# Mutational analysis of a minibinder against an LpdD-like protein

The target was an LpdD-like chaperone-like domain-containing protein from Methanosarcinaceae, and the sequence used may represent a single domain of it.

Target sequence: MIQITRKVGRAELILDAKKLGNDYLLTLMGGKEHAGAVAVGVFDEKSQRASSSVISLPGHREEQIALQGARHVSKATRQTTVFIVGIHLDDITPEEIRDTISVSDEMVKSFITFYERSNNTVGEKK

The site combined a face of beta strands with neighboring loops. The strands presented nonpolar side chains beside a few charged ones, while the loops added charged, polar and nonpolar groups. The binder was a 65-residue minibinder with three helices.

Starting binder sequence: SVEEGYSPRERRVIRRILRALEELFGDPEEGREFFRRLMRYRKYSLAELRELAVAFEAAARAIRR

The two are predicted to dock like this:
């Protein structure tokens, strides 16, 4: 289990990552945590492409974060990823929305960097 | 209990959710604790619970394979 924490203004975002066999479960939670979006990322060995799908409760930015993050993690790991995102701030401003999305993307990239360093996959990437 | 304050129909859906979360986290207590976190700030309607059950069940199936 790996945990990454970042402050985004008045909120603290926590990314937890857990390996399940060969696959990954990630959760990204912050503020008044809730079930915003659940995404599944998959990697297709034949096409060498990752794709993702999402089921979300109505109308939230977590959908975008979950979709993109699940796809990015599955591309990097070549495995299935479940990514659960729940971030809520009362009266969130447009700037806070932008910052939350930006920091969430950075946290996912940080996990991928950690994964790559931990797995020493340089000889296998190409 | 995570079922406290819910109707019998809601409780049946919560049990579906908890089974799926147990598979996702690989541990029933971790799954229950995660659901408690989701419930801390709000109560979910029956419709929302059904949506969550579908979402977590789909995710659990994806990890099983």

All structures and binding outcomes described here are predictions from modeled interfaces, and none was measured. Every mutation was made in the binder, and each design was built from and compared with the best design so far, called the incumbent.

## The strand face around target V82 and V38

Binding of the L24W+R37E+A59L+A62G design was predicted to drop sharply, and no reliable bound structure emerged. In the starting binder, L24 and A59 had rested against target V82, A62 against target V40, and R37 had formed a salt bridge with target E33. Larger side chains may have crowded V82 while the new glutamate repelled E33, but these effects could not be separated.

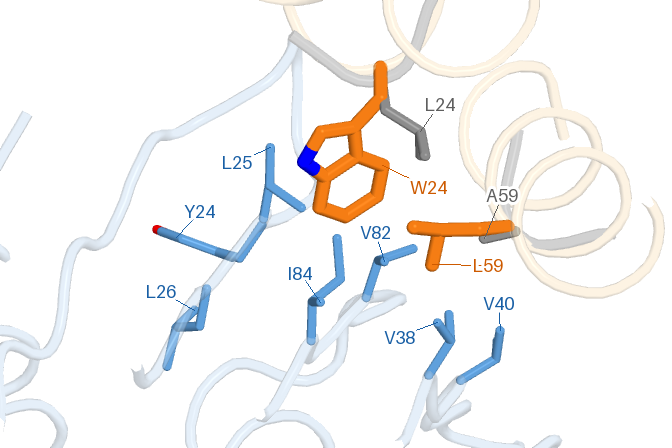
L24W and A59L overlaid on the earlier pose near target L25, V38 and V82, with old side chains gray, new ones orange and target residues blue. These views use one predicted model apiece and draw its polar contacts as dashes; only those that persist from model to model count as bonds in the text.

Under L24I+R37Q+A59F+I63Y, the modeled interface became much weaker, again without a dependable placement. Binder I63 had lain against target L20, D23 and V82, so three of the mutations altered residues surrounding V82. Aromatic rings at 59 and 63 may have been too bulky, and glutamine could not retain the salt bridge to target E33. No single cause was isolated.

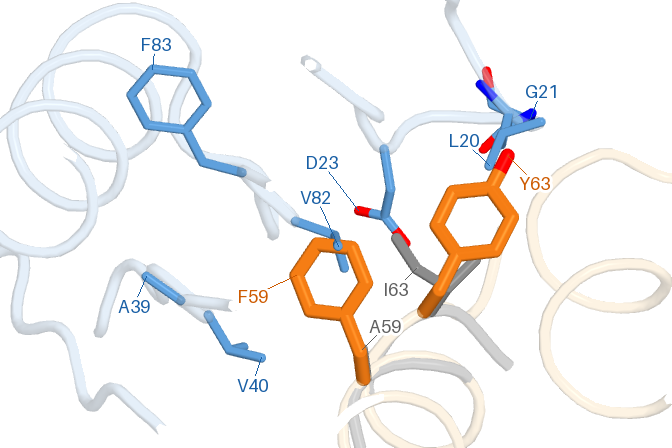
A59F and I63Y overlaid on the earlier pose near target L20, D23, V40 and V82.

The A55G variant's predicted affinity rose above the incumbent's. Binder A55, in helix 3, had sat against target V38 and I55, which glycine only grazed. Removing the methyl group may have let the helix settle more comfortably, although the contacts did not show why the design improved. A55G was carried forward.

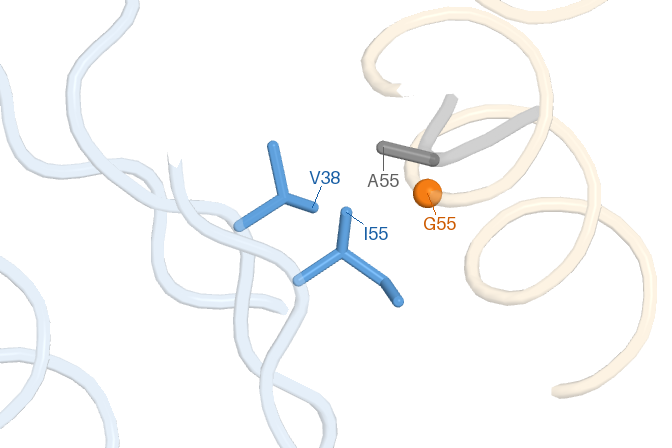
A55G beside target V38 and I55.

## The target loops around H34 and L57

With L38I, predicted binding stayed about level. Leucine and isoleucine at this helix 2 position both contacted target H34 and A35, suggesting that either branching pattern supplied enough nonpolar surface. The incumbent kept L38.

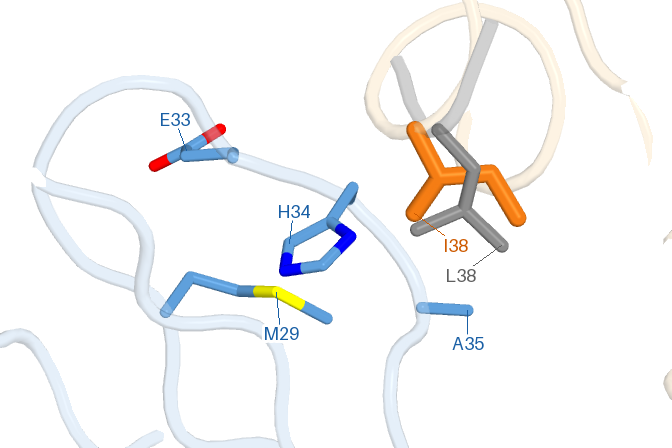
L38I beside target M29, E33, H34 and A35.

E51R strengthened the modeled interface. Binder E51, in helix 3, had made only marginal contact with target I55 and L57. Arginine lay against L57 and formed a hydrogen bond with the backbone of target S56. Its longer reach and ability to donate hydrogen bonds probably suited this exposed stretch of backbone. E51R joined A55G in the incumbent.

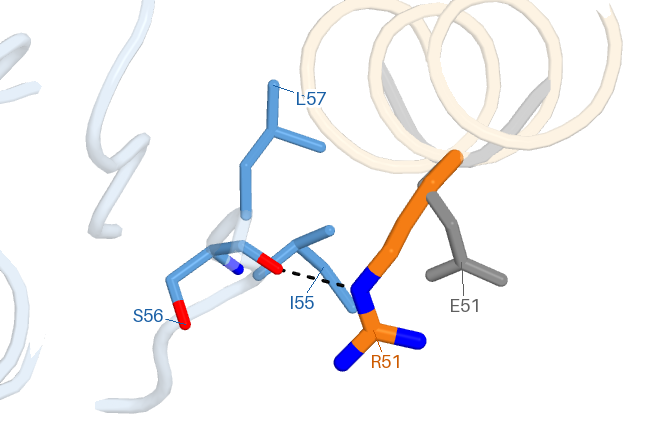
E51R beside target I55, S56 and L57.

The expected affinity of Y44K+R51D+G55A+I63L remained close to the incumbent's. Binder K44 had no persistent partner, whereas tyrosine had contacted target A35 and L57 and hydrogen-bonded to the A35 backbone. Binder D51 still touched L57 but lost the bond to target S56, and binder R42, E48 and L52 also lost contacts. Meanwhile, A55 regained target V38 and I55, and L63 exchanged target L20 for T80 while keeping D23 and V82. The contacts did not explain why so many losses were tolerated, and the design was not retained.

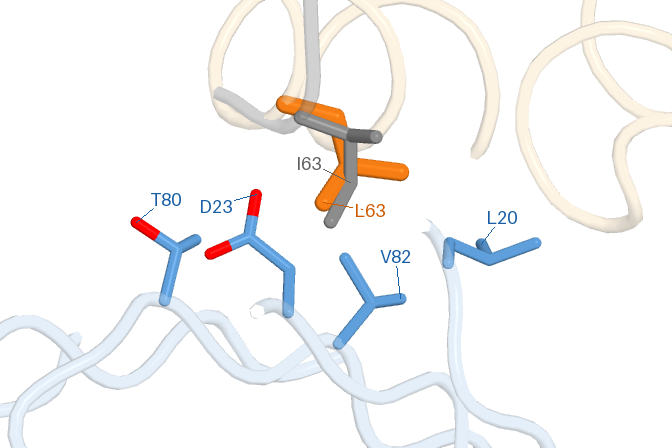
I63L beside target L20, D23, T80 and V82.

Predicted binding fell with R42Y. Both side chains at this binder loop position rested against target H34, but nearby binder Y44 lost its side-chain contact with target A35. The ring may have disturbed the loop in this background, though the contacts offered no firm explanation. The incumbent was unchanged.

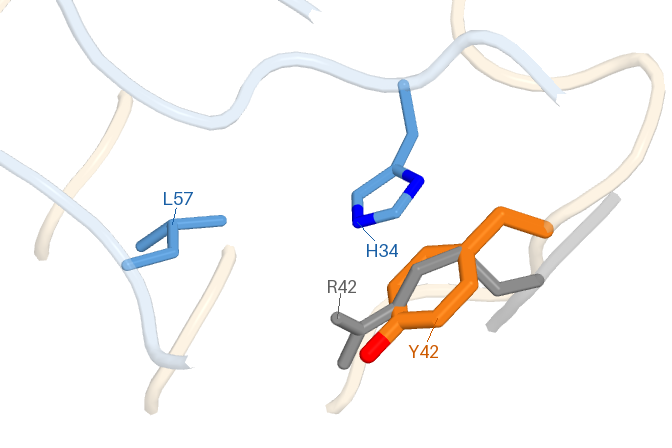
R42Y beside target H34 and L57.

## Binder helix 1 and the end of helix 2

Under L24Y, the modeled interface became far weaker, and the binder could not be placed with confidence. This single mutation replaced the helix 1 leucine that touched target V82. A rigid, hydroxyl-bearing ring probably fitted poorly against this nonpolar patch, consistent with the earlier design containing tryptophan there.

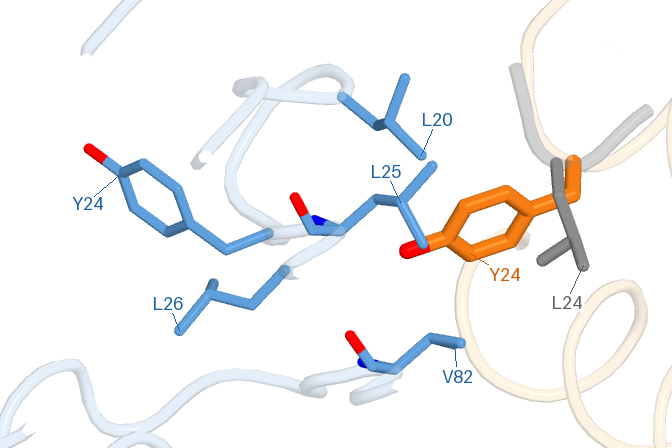
L24Y overlaid on the earlier pose near target L20, L25 and V82.

The R37F+L38F+Y41F+R65Y variant's predicted affinity sank far below the incumbent's. Binder F37 touched target M29 and E33, F38 added target M29, I84 and a backbone hydrogen bond with A35, and F41 reached target E33 as well as K32. However, the R37 salt bridge to E33 and the R65 hydrogen bond to target T80 disappeared, Y65 found no stable partner, and binder R42 left target H34. Added aromatic contact apparently did not compensate, although no individual mutation could be held responsible.

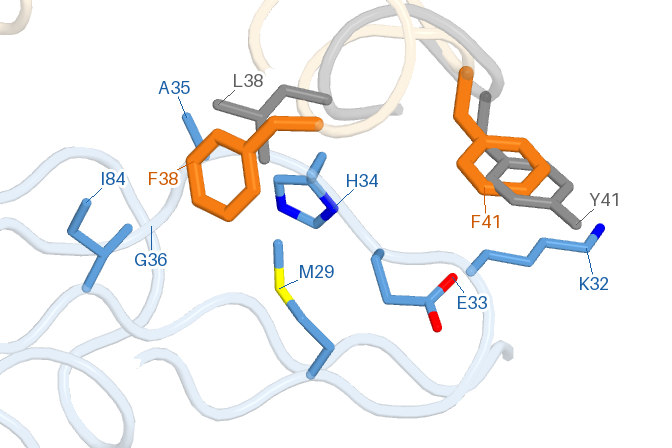
L38F and Y41F beside target M29, K32, E33, H34, A35 and I84.

Binding was predicted to drop steeply with L24E, which gave no trustworthy bound structure. Glutamate put a charge where leucine had met target V82, probably at the cost of shedding water without gaining a partner. Together with L24Y, this suggested that the position needed both nonpolar character and a suitable shape.

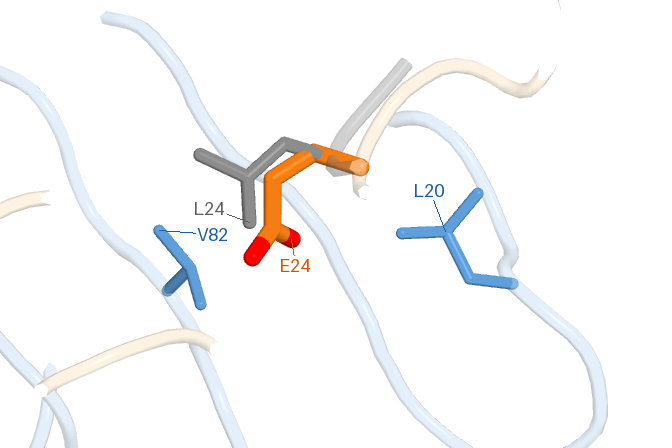
L24E overlaid on the earlier pose near target L20 and V82.

Y41S weakened the modeled interface. The binder's loop tyrosine had lain against target K32, whereas serine formed a hydrogen bond with the backbone of target E33. Binder R42 lost target H34, and binder Y44 lost its side-chain contact with target A35. In this background, the new bond apparently did not offset the looser loop contacts, and the mutation was not retained.

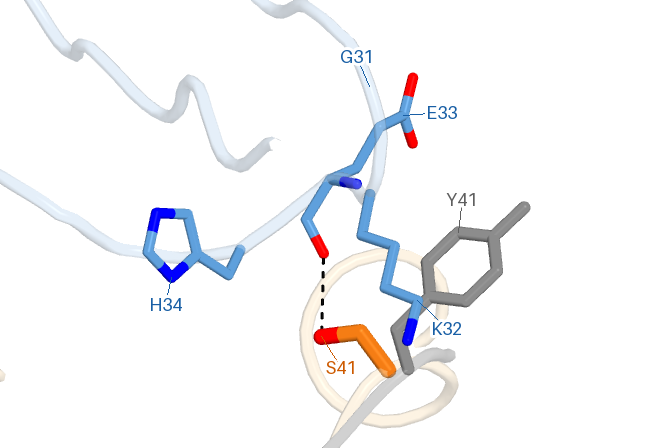
Y41S beside target K32, E33 and H34.

The F34M+Y41S+R42Y+V54L variant's computed affinity exceeded the incumbent's. Binder M34 kept target T27 but gave up I84, S41 only brushed target K32 and E33, Y42 retained target H34, and L54, like valine, scarcely reached target I55. Elsewhere, binder L24 gained target L20 and binder F56 gained target A35. Binder F25 lost its backbone hydrogen bond to target K18, while Y44 and R51 lost side-chain contacts with target A35 and L57, respectively.

Y41S and R42Y had each been unfavorable alone, so they either behaved differently in combination or were outweighed by the other mutations. A small repositioning of the binder was plausible, but no one mutation could be credited. All four were carried forward.

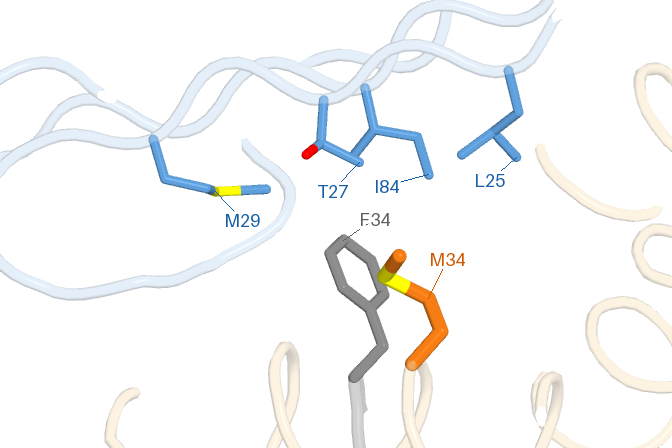
F34M beside target L25, T27, M29 and I84.

## Contacts near target A35, L20 and K18

Predicted binding dropped sharply with L38Q, leaving the binder's placement uncertain. Leucine had rested against target H34 and A35. Since isoleucine had been tolerated and glutamine is similar in size, the polar amide was the likely liability.

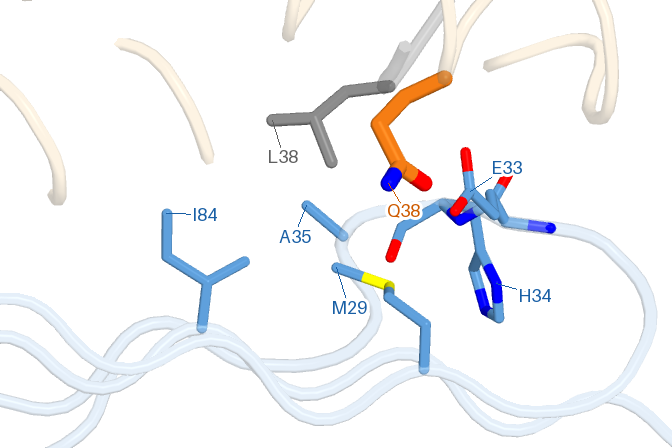
L38Q overlaid on the earlier pose near target M29, H34, A35 and I84.

Under Y44K, the modeled interface became much weaker. Lysine still touched target L57 but lost tyrosine's hydrogen bond to the backbone of target A35. Binder L24, F56 and I63 also lost target L20, A35 and T80, respectively, although binder F25 gained target K18 and I84 and binder R37 gained target M29. Tyrosine may have helped hold this incumbent in position. Its importance evidently depended on context, because the earlier combination containing Y44K had stayed level.

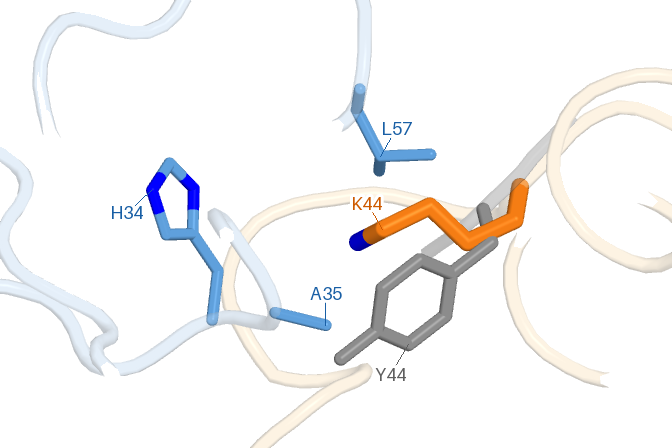
Y44K beside target H34, A35 and L57.

The I63K variant's expected affinity fell far below the incumbent's. Isoleucine, near the end of helix 3, had contacted target L20, D23, T80 and V82, of which lysine kept only L20. Binder R65 lost its salt bridge to D23 and hydrogen bond to T80, and binder F56 lost target A35. Despite the nearby aspartate, this position appeared to need a branched nonpolar side chain, as also supplied by leucine in the earlier level combination.

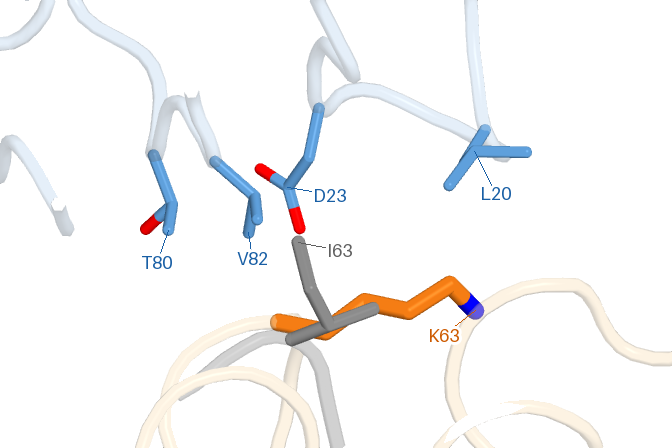
I63K beside target L20, D23, T80 and V82.

With E30W, predicted binding was essentially unchanged. The helix 2 glutamate had formed a salt bridge with target K18, and tryptophan instead lay against that lysine. Binder F25 also gained K18, while binder L24 and I63 both lost target L20. Lysine's long hydrocarbon stem can accommodate a ring, which may have made this an even exchange. The incumbent kept E30.

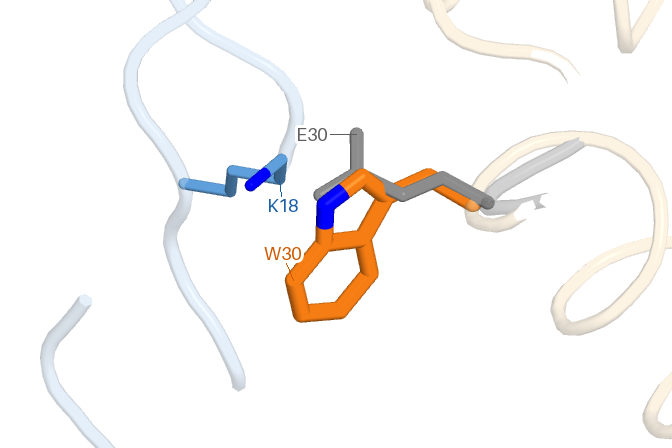
E30W beside target K18.

## Binder helix 3 and its neighbors

L52D greatly weakened the modeled interface, and no well-defined complex was obtained. Binder L52 had spanned target A35 and L57, linking two loops of the site. A short, charged aspartate probably could neither cover those nonpolar surfaces nor tolerate burial between them.

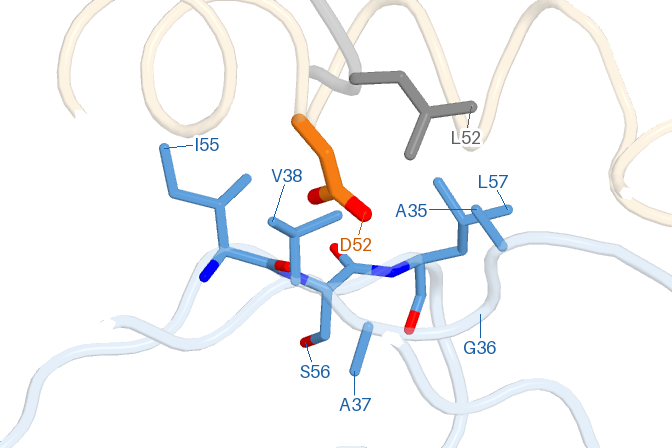
L52D overlaid on the earlier pose near target A35, V38, I55 and L57.

The F56V variant's predicted affinity stayed about level with the incumbent's. Phenylalanine had contacted target A35, V38 and I84, whereas valine only skimmed V38. Binder R37 gained a salt bridge with target D16 and closer contact with E33, and binder R51 reached target I55. These gains may have balanced the loss of the ring. The incumbent kept F56.

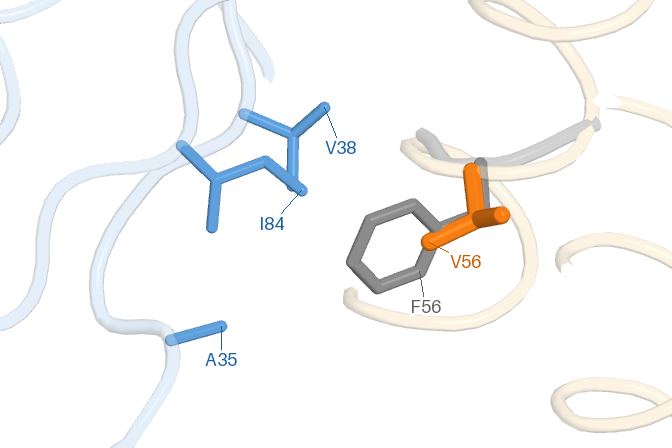
F56V beside target A35, V38 and I84.

Binding of L24I+Y42K+L52I+L54R was predicted to drop substantially. Binder I24 kept target L25 but lost L20 and V82, and K42 lost target H34. Binder I52 preserved the contacts with target A35 and L57, while R54 remained at the margin of target I55. Binder F56 lost target A35, and I63 lost target L20 and T80. New contacts from binder F25 to target I84, and hydrogen bonds from binder L38 and S41 to the target backbone, apparently did not compensate. Looser packing near L20 and V82 was a plausible cause, but was not isolated.

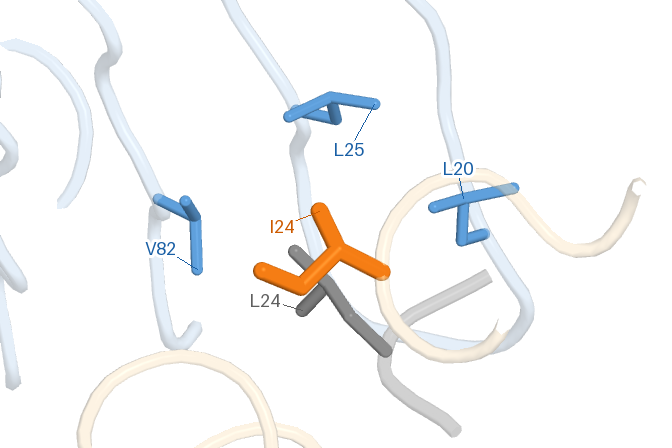
L24I beside target L20, L25 and V82.

## The resulting interface

The best design overall carried F34M+Y41S+R42Y+E51R+V54L+A55G. Its predicted binding was far better than that of the starting binder, and its interface was modeled with confidence.

Final binder sequence: SVEEGYSPRERRVIRRILRALEELFGDPEEGREMFRRLMRSYKYSLAELRRLALGFEAAARAIRR

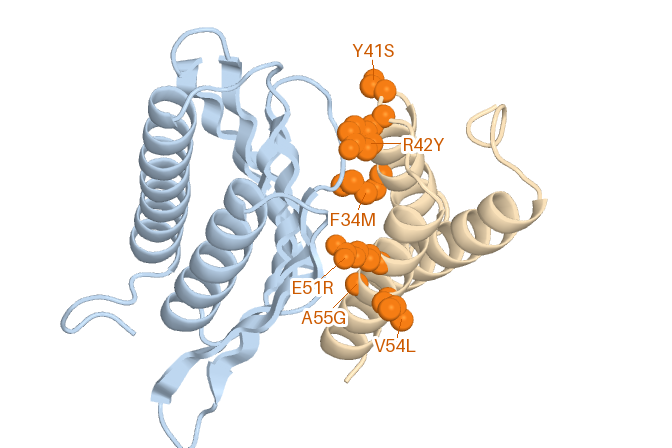
The whole final complex, with the target pale blue, the binder pale orange and side chains that differ from the start shown as orange spheres.

The predictions favored branched nonpolar side chains at four binder positions: L24 against target L20, L25 and V82; I63 against target L20, D23, T80 and V82; L38 against target H34 and A35; and L52 between target A35 and L57. Isoleucine was tolerated at 38, whereas every design that replaced L24 fared much worse. Glycine was preferred to alanine at binder position 55 when tested alone.

Around this core, the predictions favored residues able to hydrogen-bond to the target backbone, with binder R51 reaching S56 and binder Y44 reaching A35. Binder R37 and R65 paired with target E33 and D23, although neither was tested alone. Positions 30 and 56 were more permissive, and M34, S41, Y42 and L54 were supported only as a set. The changes to avoid, on these predictions, were polar or charged side chains at binder positions 24, 38, 52 and 63, added aromatic bulk around target V82, and removal of Y44 from the final design.